# Fitting an antibody to a mixed patch of charges and rings

A surface that mixes charged side chains with aromatic rings poses an awkward problem: a binder must cover the greasy parts while finding partners for the polar groups it cuts off from water. Our site, on a DUF7662 domain-containing protein from Streptosporangiales, is such a surface, and the binder is an antibody Fv. All structures and binding outcomes here are computer predictions, not measurements.

The target: MVRREQYERLERHLRSDGRQRIEMTFAEVSAVIGAALPRSAFDYQAWWATDSKHTQAVWLNAGFQARPNLTAQRATFTKTADG

The starting antibody: VH: EVQLVESGGGLVQPGGSLRLSCAASGFPLSFWFMNWVRQAPGKGLEWVGEIGPKAIGSTTHYAESVKGRFTISRDDSKNSLYLQMNSLKTEDTAVYYCARRSRSLDPDESPEQVLGPWGQGTTVTVSS VL: DIVMTQTPLSLSVTPGQPASISCKSSQSLLDEWGFTYLNWVLQKPGQSPQRLIYEISKRDSGVPDRFSGSGSGTDFTLKISRVEAEDVGVYYCMQHLEGWTFGQGTKLEIK

Structure prediction before any mutation:
Amino acid sequence: MVRREQYERLERHLRSDGRQRIEMTFAEVSAVIGAALPRSAFDYQAWWATDSKHTQAVWLNAGFQARPNLTAQRATFTKTADG
Amino acid sequence: EVQLVESGGGLVQPGGSLRLSCAASGFPLSFWFMNWVRQAPGKGLEWVGEIGPKAIGSTTHYAESVKGRFTISRDDSKNSLYLQMNSLKTEDTAVYYCARRSRSLDPDESPEQVLGPWGQGTTVTVSS
Amino acid sequence: DIVMTQTPLSLSVTPGQPASISCKSSQSLLDEWGFTYLNWVLQKPGQSPQRLIYEISKRDSGVPDRFSGSGSGTDFTLKISRVEAEDVGVYYCMQHLEGWTFGQGTKLEIK
């Protein structure tokens, strides 16, 4: 169970990076958050590629869309046109 | 081809120990949630426990009936999963399966890459 | 712990006739992100278990379309539209939201 404050660490990480495209392994995402990712992050593409403001979707607040590769256990965060 | 093969079952006395192995081929164990499931003679399926992907620290969880007695581990270099069973009881007598937790497809994946499998099982008999 | 309850525990079906198996969970299998963690598993006589249905209604590769799953939340159903001799075995519903939990199993036999 990962709390909102822990996901906010990922938000700050993405905001401070400066790149338009950021690739992170699931392990790197988990390390930034300071907690294990939930099972749904490993099970479903849609957990990452949501357009809704669920607790985990802090990358949207930082101006990024997320796209996972479940086979490689990587997520790509791409800055949106308005960001 | 994705496969799981269990081994290490046998006859053991109550209070004894036994270590089961599950050799995986066709996929890296460290990327998946892996499970042990058992079936006592003439009974239904019972979950024993799981180990999570390396990405989340290979965390383990166990059914209450085995907690404190059984330990799940994984050796990434051998692509093998283990179940160490201590303080065995007659009610631990069962066929033990290892099973991969399935997930949804990435683009361009086929179902066989992400679904199943279960192994063929290895038999543990605990009797005096 | 999530409890899975199947009915009936035994079915005897004339070949070609339909069969229906009900499964109820003690709590919702829907997670906070909208995914439902319900599978159906078949164990044929003398074989290891094999998954038939995942995510309530999606058939595994090679599963005939006479098998269908439905339901939501806590109430789920597996239907076989026309039972064949090869369908004999024990059917389990299974949750995988928190650990794994199986129903008691439903033994399907041919009359």
């Amino acid at each position: 169970m990962v709390r909102r404050e822990q996901y906010e660490r990922l938000e700050r990480h993405l905001r401070s990076d400066g790149r338009q495209r950021i690739e992170m392994t699931f392990a790197e995402v988990s390390a930034v958050i300071g907690a294990a990712l939930p099972r749904s992050a490993f099970d479903y593409q849609a957990w990452w590629a949501t357009d809704s403001k669920h607790t985990q979707a802090v990358w949207l607040n930082a101006g990024f869309q997320a796209r996972p590769n479940l086979t490689a256990q990587r997520a790509t965060f791409t800055k949106t046109a308005d960001g | 081809e994705v496969q799981l093969v269990e081994s290490g079952g046998g006859l053991v006395q109550p209070g004894g120990s036994l270590r089961l192995s599950c050799a995986a081929s066709g996929f890296p164990l460290s990327f998946w949630f892996m499970n042990w499931v058992r079936q006592a003679p003439g009974k239904g399926l019972e979950w024993v426990g799981e180990i999570g992907p390396k990405a989340i620290g290979s965390t383990t969880h166990y059914a209450e009936s085995v907690k404190g007695r059984f330990t799940i581990s994984r050796d990434d270099s051998k692509n093998s999963l283990y179940l160490q069973m201590n303080s065995l009881k007659t009610e631990d007598t069962a066929v033990y399966y290892c099973a991969r937790r399935s997930r949804s497809l990435d683009p361009d994946e086929s179902p066989e890459q992400v679904l199943g499998p279960w192994g063929q099982g290895t038999t543990v008999t605990v009797s005096s | 712990d999530i409890v899975m309850t199947q009915t009936p525990l035994s079915l005897s079906v004339t070949p070609g006739q339909p069969a229906s198996i009900s499964c109820k969970s003690s709590q919702s299998l829907l997670d906070e992100w909208g995914f439902t963690y319900l599978n159906w598993v078949l164990q044929k006589p003398g074989q290891s278990p094999q998954r038939l249905i995942y995510e309530i209604s999606k058939r595994d590769s090679g599963v005939p379309d006479r098998f269908s799953g439905s339901g939501s939340g806590t109430d789920f159903t597996l239907k076989i539209s026309r039972v064949e001799a090869e369908d004999v075995g024990v059917y389990y519903c299974m949750q995988h939201l928190e650990g794994w939990t199986f129903g008691q199993g439903t033994k399907l036999e041919i009359k």

Antibody residues are marked VH or VL, and numbering is sequential along each chain. Each mutant is built from and compared with the reference, meaning the best design so far.

## 1. VH S104->G and VL W33->Y

Does this pair strengthen, weaken or preserve binding? It strengthens it, by this estimate, and becomes the reference.

The VL tyrosine keeps tryptophan's packing against target P38, W47 and Q56, gives up S40 and H54, and hydrogen-bonds to Y7 instead of Q56. VH G104 retains the backbone-to-backbone bond with target D43 but loses serine's side-chain bond. Either replacement could be responsible.

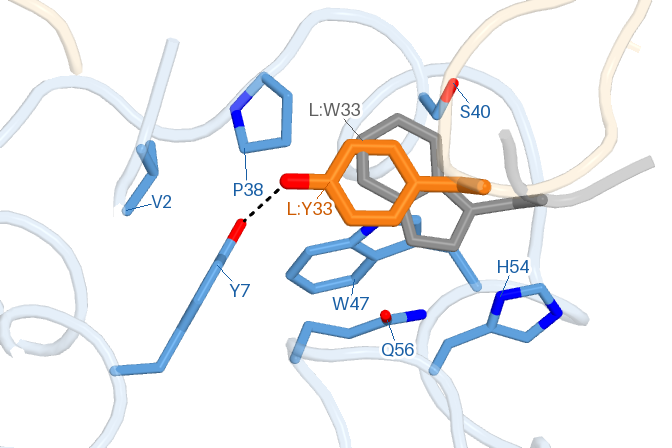
VL W33->Y, with the old side chain gray, the new one orange, and target residues including Y7, W47 and Q56 blue. Dashes in these pictures mark polar contacts in a single prediction; the text follows the consensus of the predictions, so the two can differ.

## 2. VH I56->L and VL E32->D

Is this mutant predicted to bind more strongly? No, it appears to bind more weakly.

In the reference, VH I56 rests against target A36, L37 and F42, and VL E32 against target M1. Altered branching or a shorter acid might loosen those contacts, but the mutant's placement is too uncertain to tell.

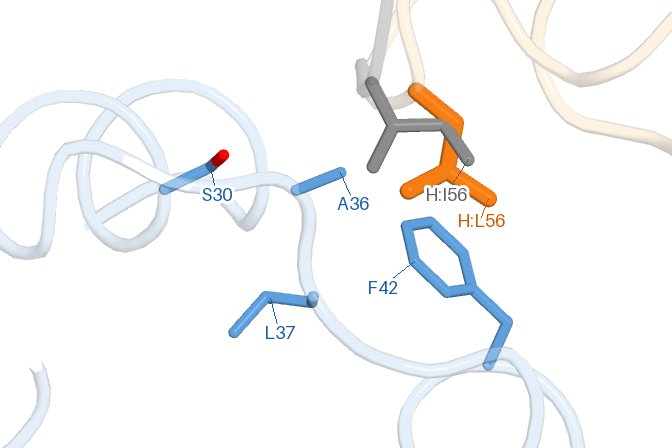
VH I56->L beside target A36, L37 and F42.

## 3. VH D106->G

Is VH D106->G an upgrade over the reference? No, it is a predicted downgrade.

This CDR-H3 aspartate packs against target Q45 and hydrogen-bonds to it, whereas glycine hardly reaches it. A bond gained between VH E109 and target T71 apparently cannot compensate.

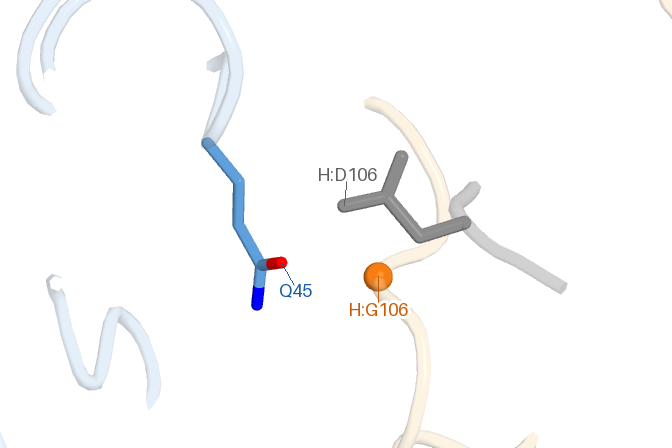
VH D106->G beside target Q45.

## 4. VL D31->P

Would adopting VL D31->P improve our binder? No, the prediction is a major setback.

The CDR-L1 aspartate hydrogen-bonds to target S40. No reliable complex emerges with proline, whose side chain cannot make that bond and may also distort the loop.

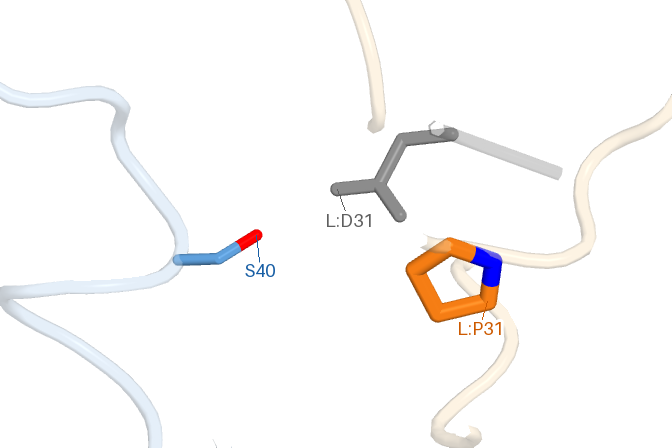
VL D31->P beside target S40.

## 5. VH F33->Y and VL E32->V

Is binding stronger, weaker or unchanged with these replacements? Weaker, by this estimate.

VH F33 lies against target R39 and F42, while tyrosine keeps only R39. VH A55 and I56 also lose touch with target F26 and L37, respectively. Since VL V32 still meets target M1, the added hydroxyl is a plausible, though unproven, cause.

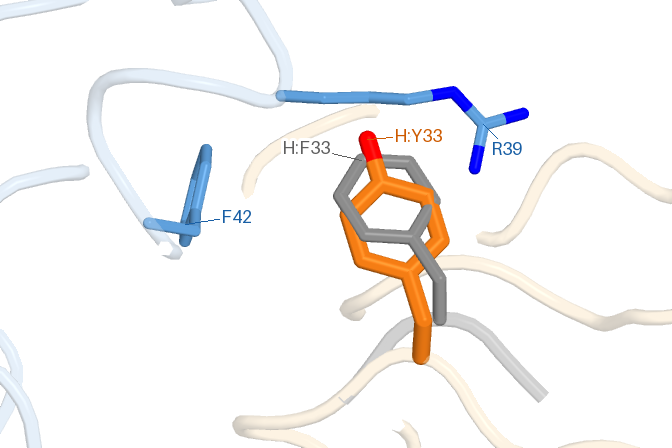
VH F33->Y beside target R39 and F42.

## 6. VH P53->L and VL D31->L

Is the double leucine mutant predicted to bind more strongly? No, it appears far weaker.

VH P53 normally sits against target F42, and leucine at VL 31 cannot reproduce the hydrogen bond to target S40. The mutant has no dependable placement, but it shares that missing acid with mutant 4.

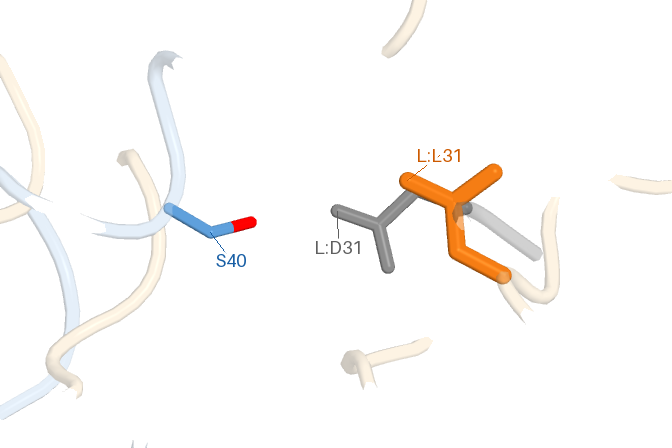
VL D31->L near target S40, laid onto the reference's pose.

## 7. VL Y33->N

Is asparagine at VL 33 an upgrade? No, it is a steep computed downgrade.

Tyrosine spreads across target P38, W47 and Q56 while bonding to Y7. Asparagine is probably too small and polar to substitute, although no trustworthy structure confirms this.

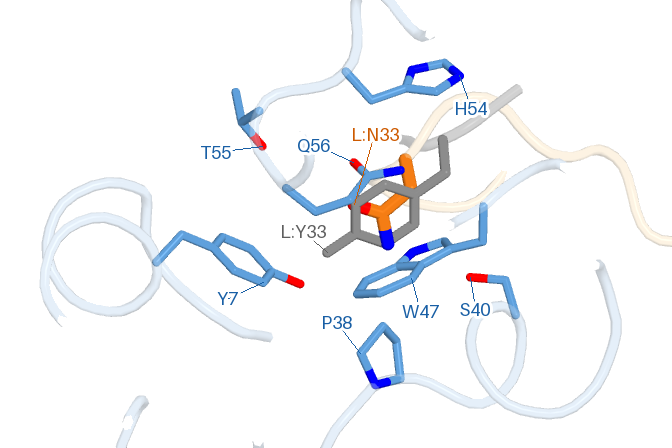
VL Y33->N amid target Y7, P38, W47 and Q56.

## 8. VH D106->E

Would adopting VH D106->E improve our binder? Yes, it is a large predicted improvement, and the new reference.

Glutamate carries the same charge one methylene farther. It still packs against target Q45 but now hydrogen-bonds to its backbone. Elsewhere, VL Y37, VL E55 and the VL L97 backbone gain bonds to target D43, Y44 and R39, respectively. The extra reach may let the whole interface settle better.

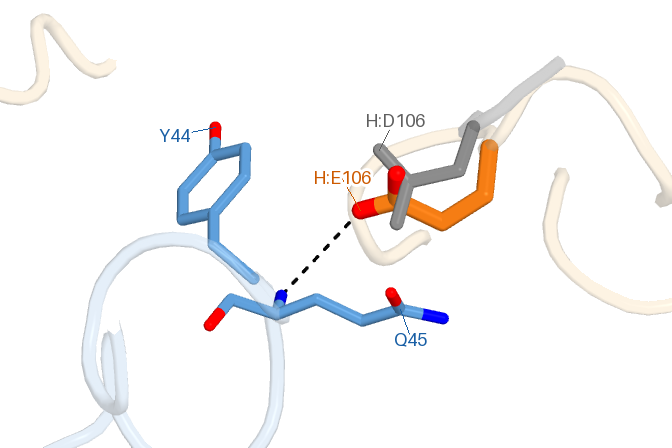
VH D106->E beside target Y44 and Q45.

## 9. VH F31->L and VH E106->D

Does this pair strengthen, weaken or preserve binding? It weakens it greatly, by this estimate.

Leucine keeps target Q73 but loses the ring's packing against T71 and A72. Aspartate still bonds to target Q45, though not its backbone, and touches L70. The bonds from VL Y37 and E55 to target D43 and Y44 vanish. Both replacements may contribute.

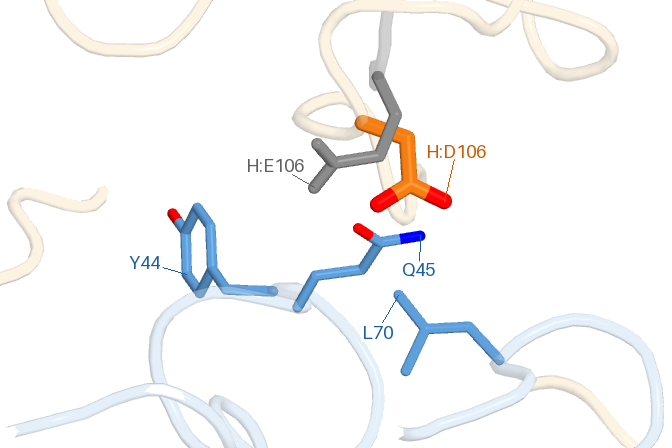
VH E106->D beside target Y44, Q45 and L70.

## 10. VL Y33->R

Is VL Y33->R predicted to bind more strongly? No, it appears much weaker.

Arginine offers length and hydrogen-bond donors, yet yields no convincing complex. Together with asparagine's result, this suggests that the patch around target P38 and W47 prefers an uncharged aromatic ring.

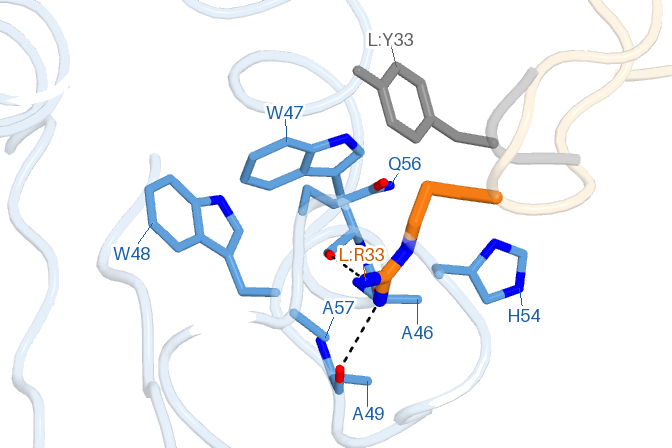
VL Y33->R amid target W47, H54 and Q56.

## 11. VH G104->T and VH E106->D

Are these CDR-H3 replacements an upgrade? No, they are a modelled downgrade.

Threonine touches target Y44 and bonds to the D43 backbone through its side chain, replacing glycine's backbone bond. Aspartate again forfeits the target Q45 backbone, and the VL bonds to target D43 and Y44 again disappear, casting suspicion on the shorter acid.

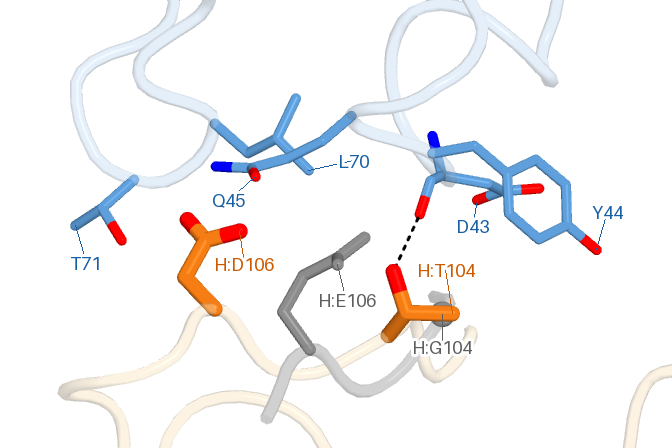
VH G104->T and E106->D beside target D43, Y44 and Q45.

## 12. VH A55->E and VL E32->F

Would switching to this mutant help? No, it is a severe predicted setback.

VH A55 nestles against target F26, A27 and F42, probably a poor home for a larger, charged residue. VL E32 only grazes target M1 and H54. The mutant cannot be placed reliably, and the two effects remain entangled.

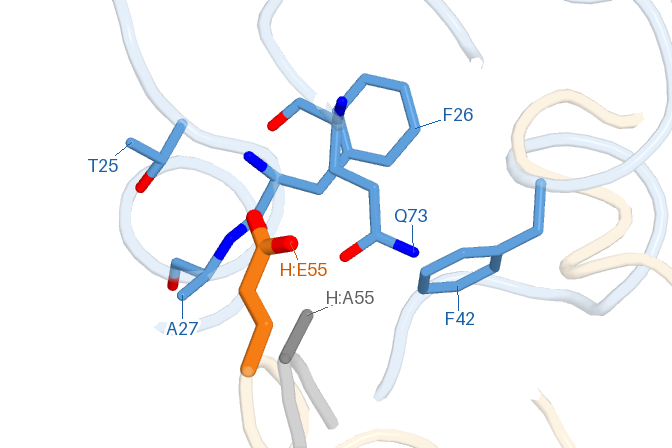
VH A55->E near target F26, A27 and F42, laid onto the reference's pose.

## 13. VH G52->E and VH G104->S

Is binding stronger, weaker or unchanged with this pair? Stronger, by this estimate, and both replacements join the reference.

VH G52 has no steady target contact, but glutamate forms a salt bridge with target R39, alongside VH E50. That may offset the nearby positive charge of VH R101. Serine keeps the backbone bond to target D43 and adds packing against Y44.

The credit cannot be divided, and the gain comes despite losing VH F31's contact with target T71 and the bonds from VH E106 and VL E55 to target Q45 and Y44.

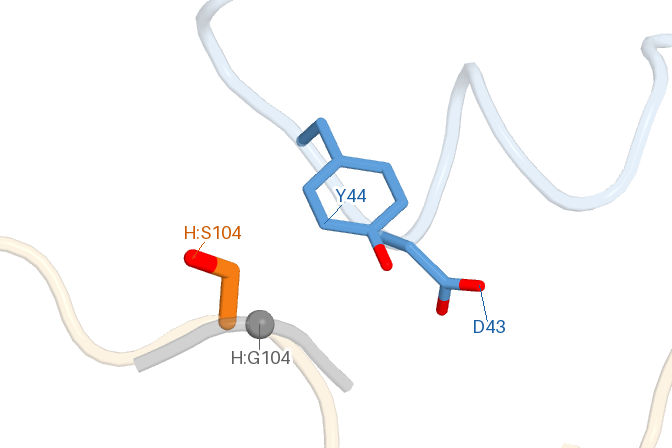
VH G104->S beside target D43 and Y44.

## 14. VH A55->L and VL Y37->T

Is this mutant predicted to bind more strongly? No, it appears far weaker.

Leucine may crowd alanine's niche by target F26, A27 and F42, while threonine probably cannot match tyrosine's reach to the side chain and backbone of target S40. Without a credible bound structure, both remain inferences.

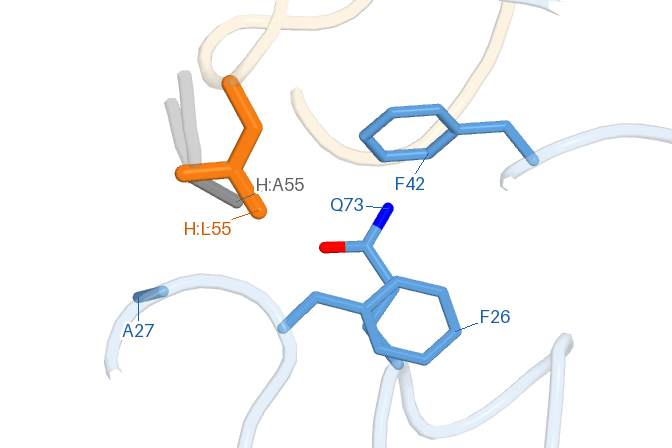
VH A55->L beside target F26, A27 and F42.

## 15. VH F31->L and VH I56->L

Are these leucines an upgrade? No, they are a large predicted downgrade.

VH L31 holds target Q73 but loses A72, and VH L56 holds target A36 and F42 but loses L37. VH S104 gains a bond to the target D43 backbone, to little apparent benefit. Shape seems to matter beyond hydrophobicity.

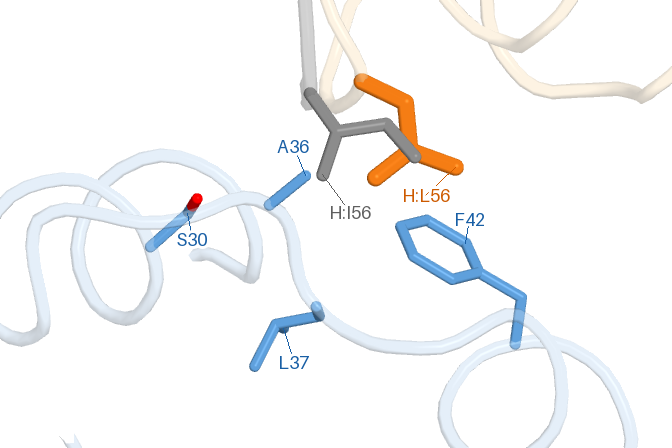
VH I56->L beside target S30, A36, L37 and F42.

## 16. VH S104->G and VL L97->W

Would adopting this pair improve our binder? No, it is a major computed setback.

Glycine keeps the backbone bond to target D43 but loses Y44. Tryptophan, like leucine, only brushes target R39, which VL Y37 now contacts. These modest changes do not explain so large a drop.

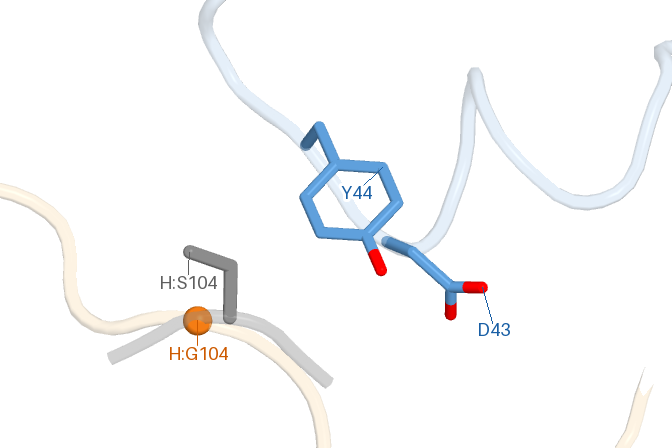
VH S104->G beside target D43 and Y44.

## 17. VH R103->Y and VL Y33->L

Do these replacements strengthen, weaken or preserve binding? They weaken it sharply, by this estimate.

VH R103 lies along target D43 and L70 and hydrogen-bonds to T71, an arrangement tyrosine may not match. Leucine at VL 33 removes both the ring and its hydroxyl bond to target Y7. The mutant's own contacts are uncertain.

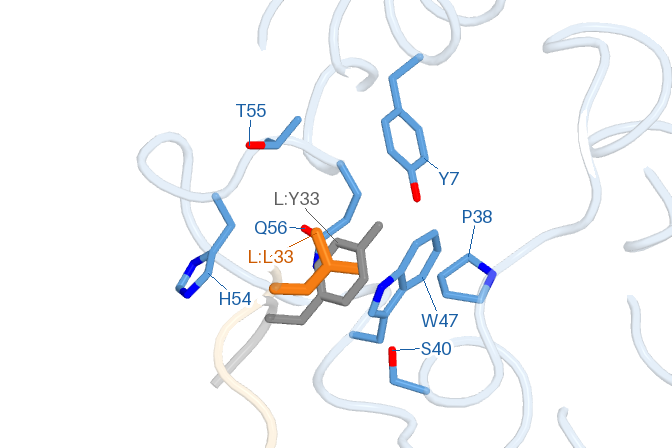
VL Y33->L amid target Y7, P38, W47 and Q56.

## What this target wants

The best design is mutant 13, which carries VH G52->E, VH D106->E and VL W33->Y, with VH 104 back at serine. Its interface is confidently modelled, and it is predicted to bind far better than the start.

Its sequence: VH: EVQLVESGGGLVQPGGSLRLSCAASGFPLSFWFMNWVRQAPGKGLEWVGEIEPKAIGSTTHYAESVKGRFTISRDDSKNSLYLQMNSLKTEDTAVYYCARRSRSLEPDESPEQVLGPWGQGTTVTVSS VL: DIVMTQTPLSLSVTPGQPASISCKSSQSLLDEYGFTYLNWVLQKPGQSPQRLIYEISKRDSGVPDRFSGSGSGTDFTLKISRVEAEDVGVYYCMQHLEGWTFGQGTKLEIK

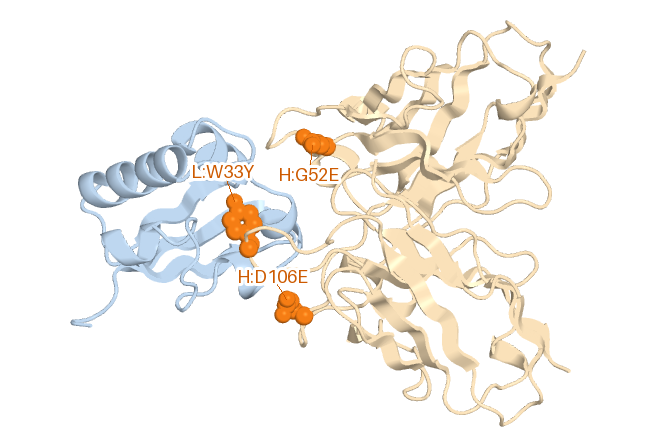
The final complex, with the target pale blue, the antibody pale orange, and side chains that differ from the start as orange spheres.

The predictions favor well-placed acids: glutamate at VH 106 against target Q45, aspartate at VL 31 bonding to target S40, and probably glutamates at VH 50 and 52 around target R39. They also favor an aromatic ring at VL 33, where tyrosine covers target P38 and W47 and reaches Y7.

Paired replacements suggest, less firmly, keeping VH F33, P53, A55 and I56 fitted around target F42, VH F31 against target A72 and Q73, VH R103 by target T71, and VL Y37 by target S40. VL F35, never varied, covers target Y44 and W47.

The changes to avoid, by these predictions, are shortening VH 106, removing the acid at VL 31 or the ring at VL 33, and probably enlarging VH 55. Even conservative replacements deserve care, since a single methylene can greatly shift predicted binding.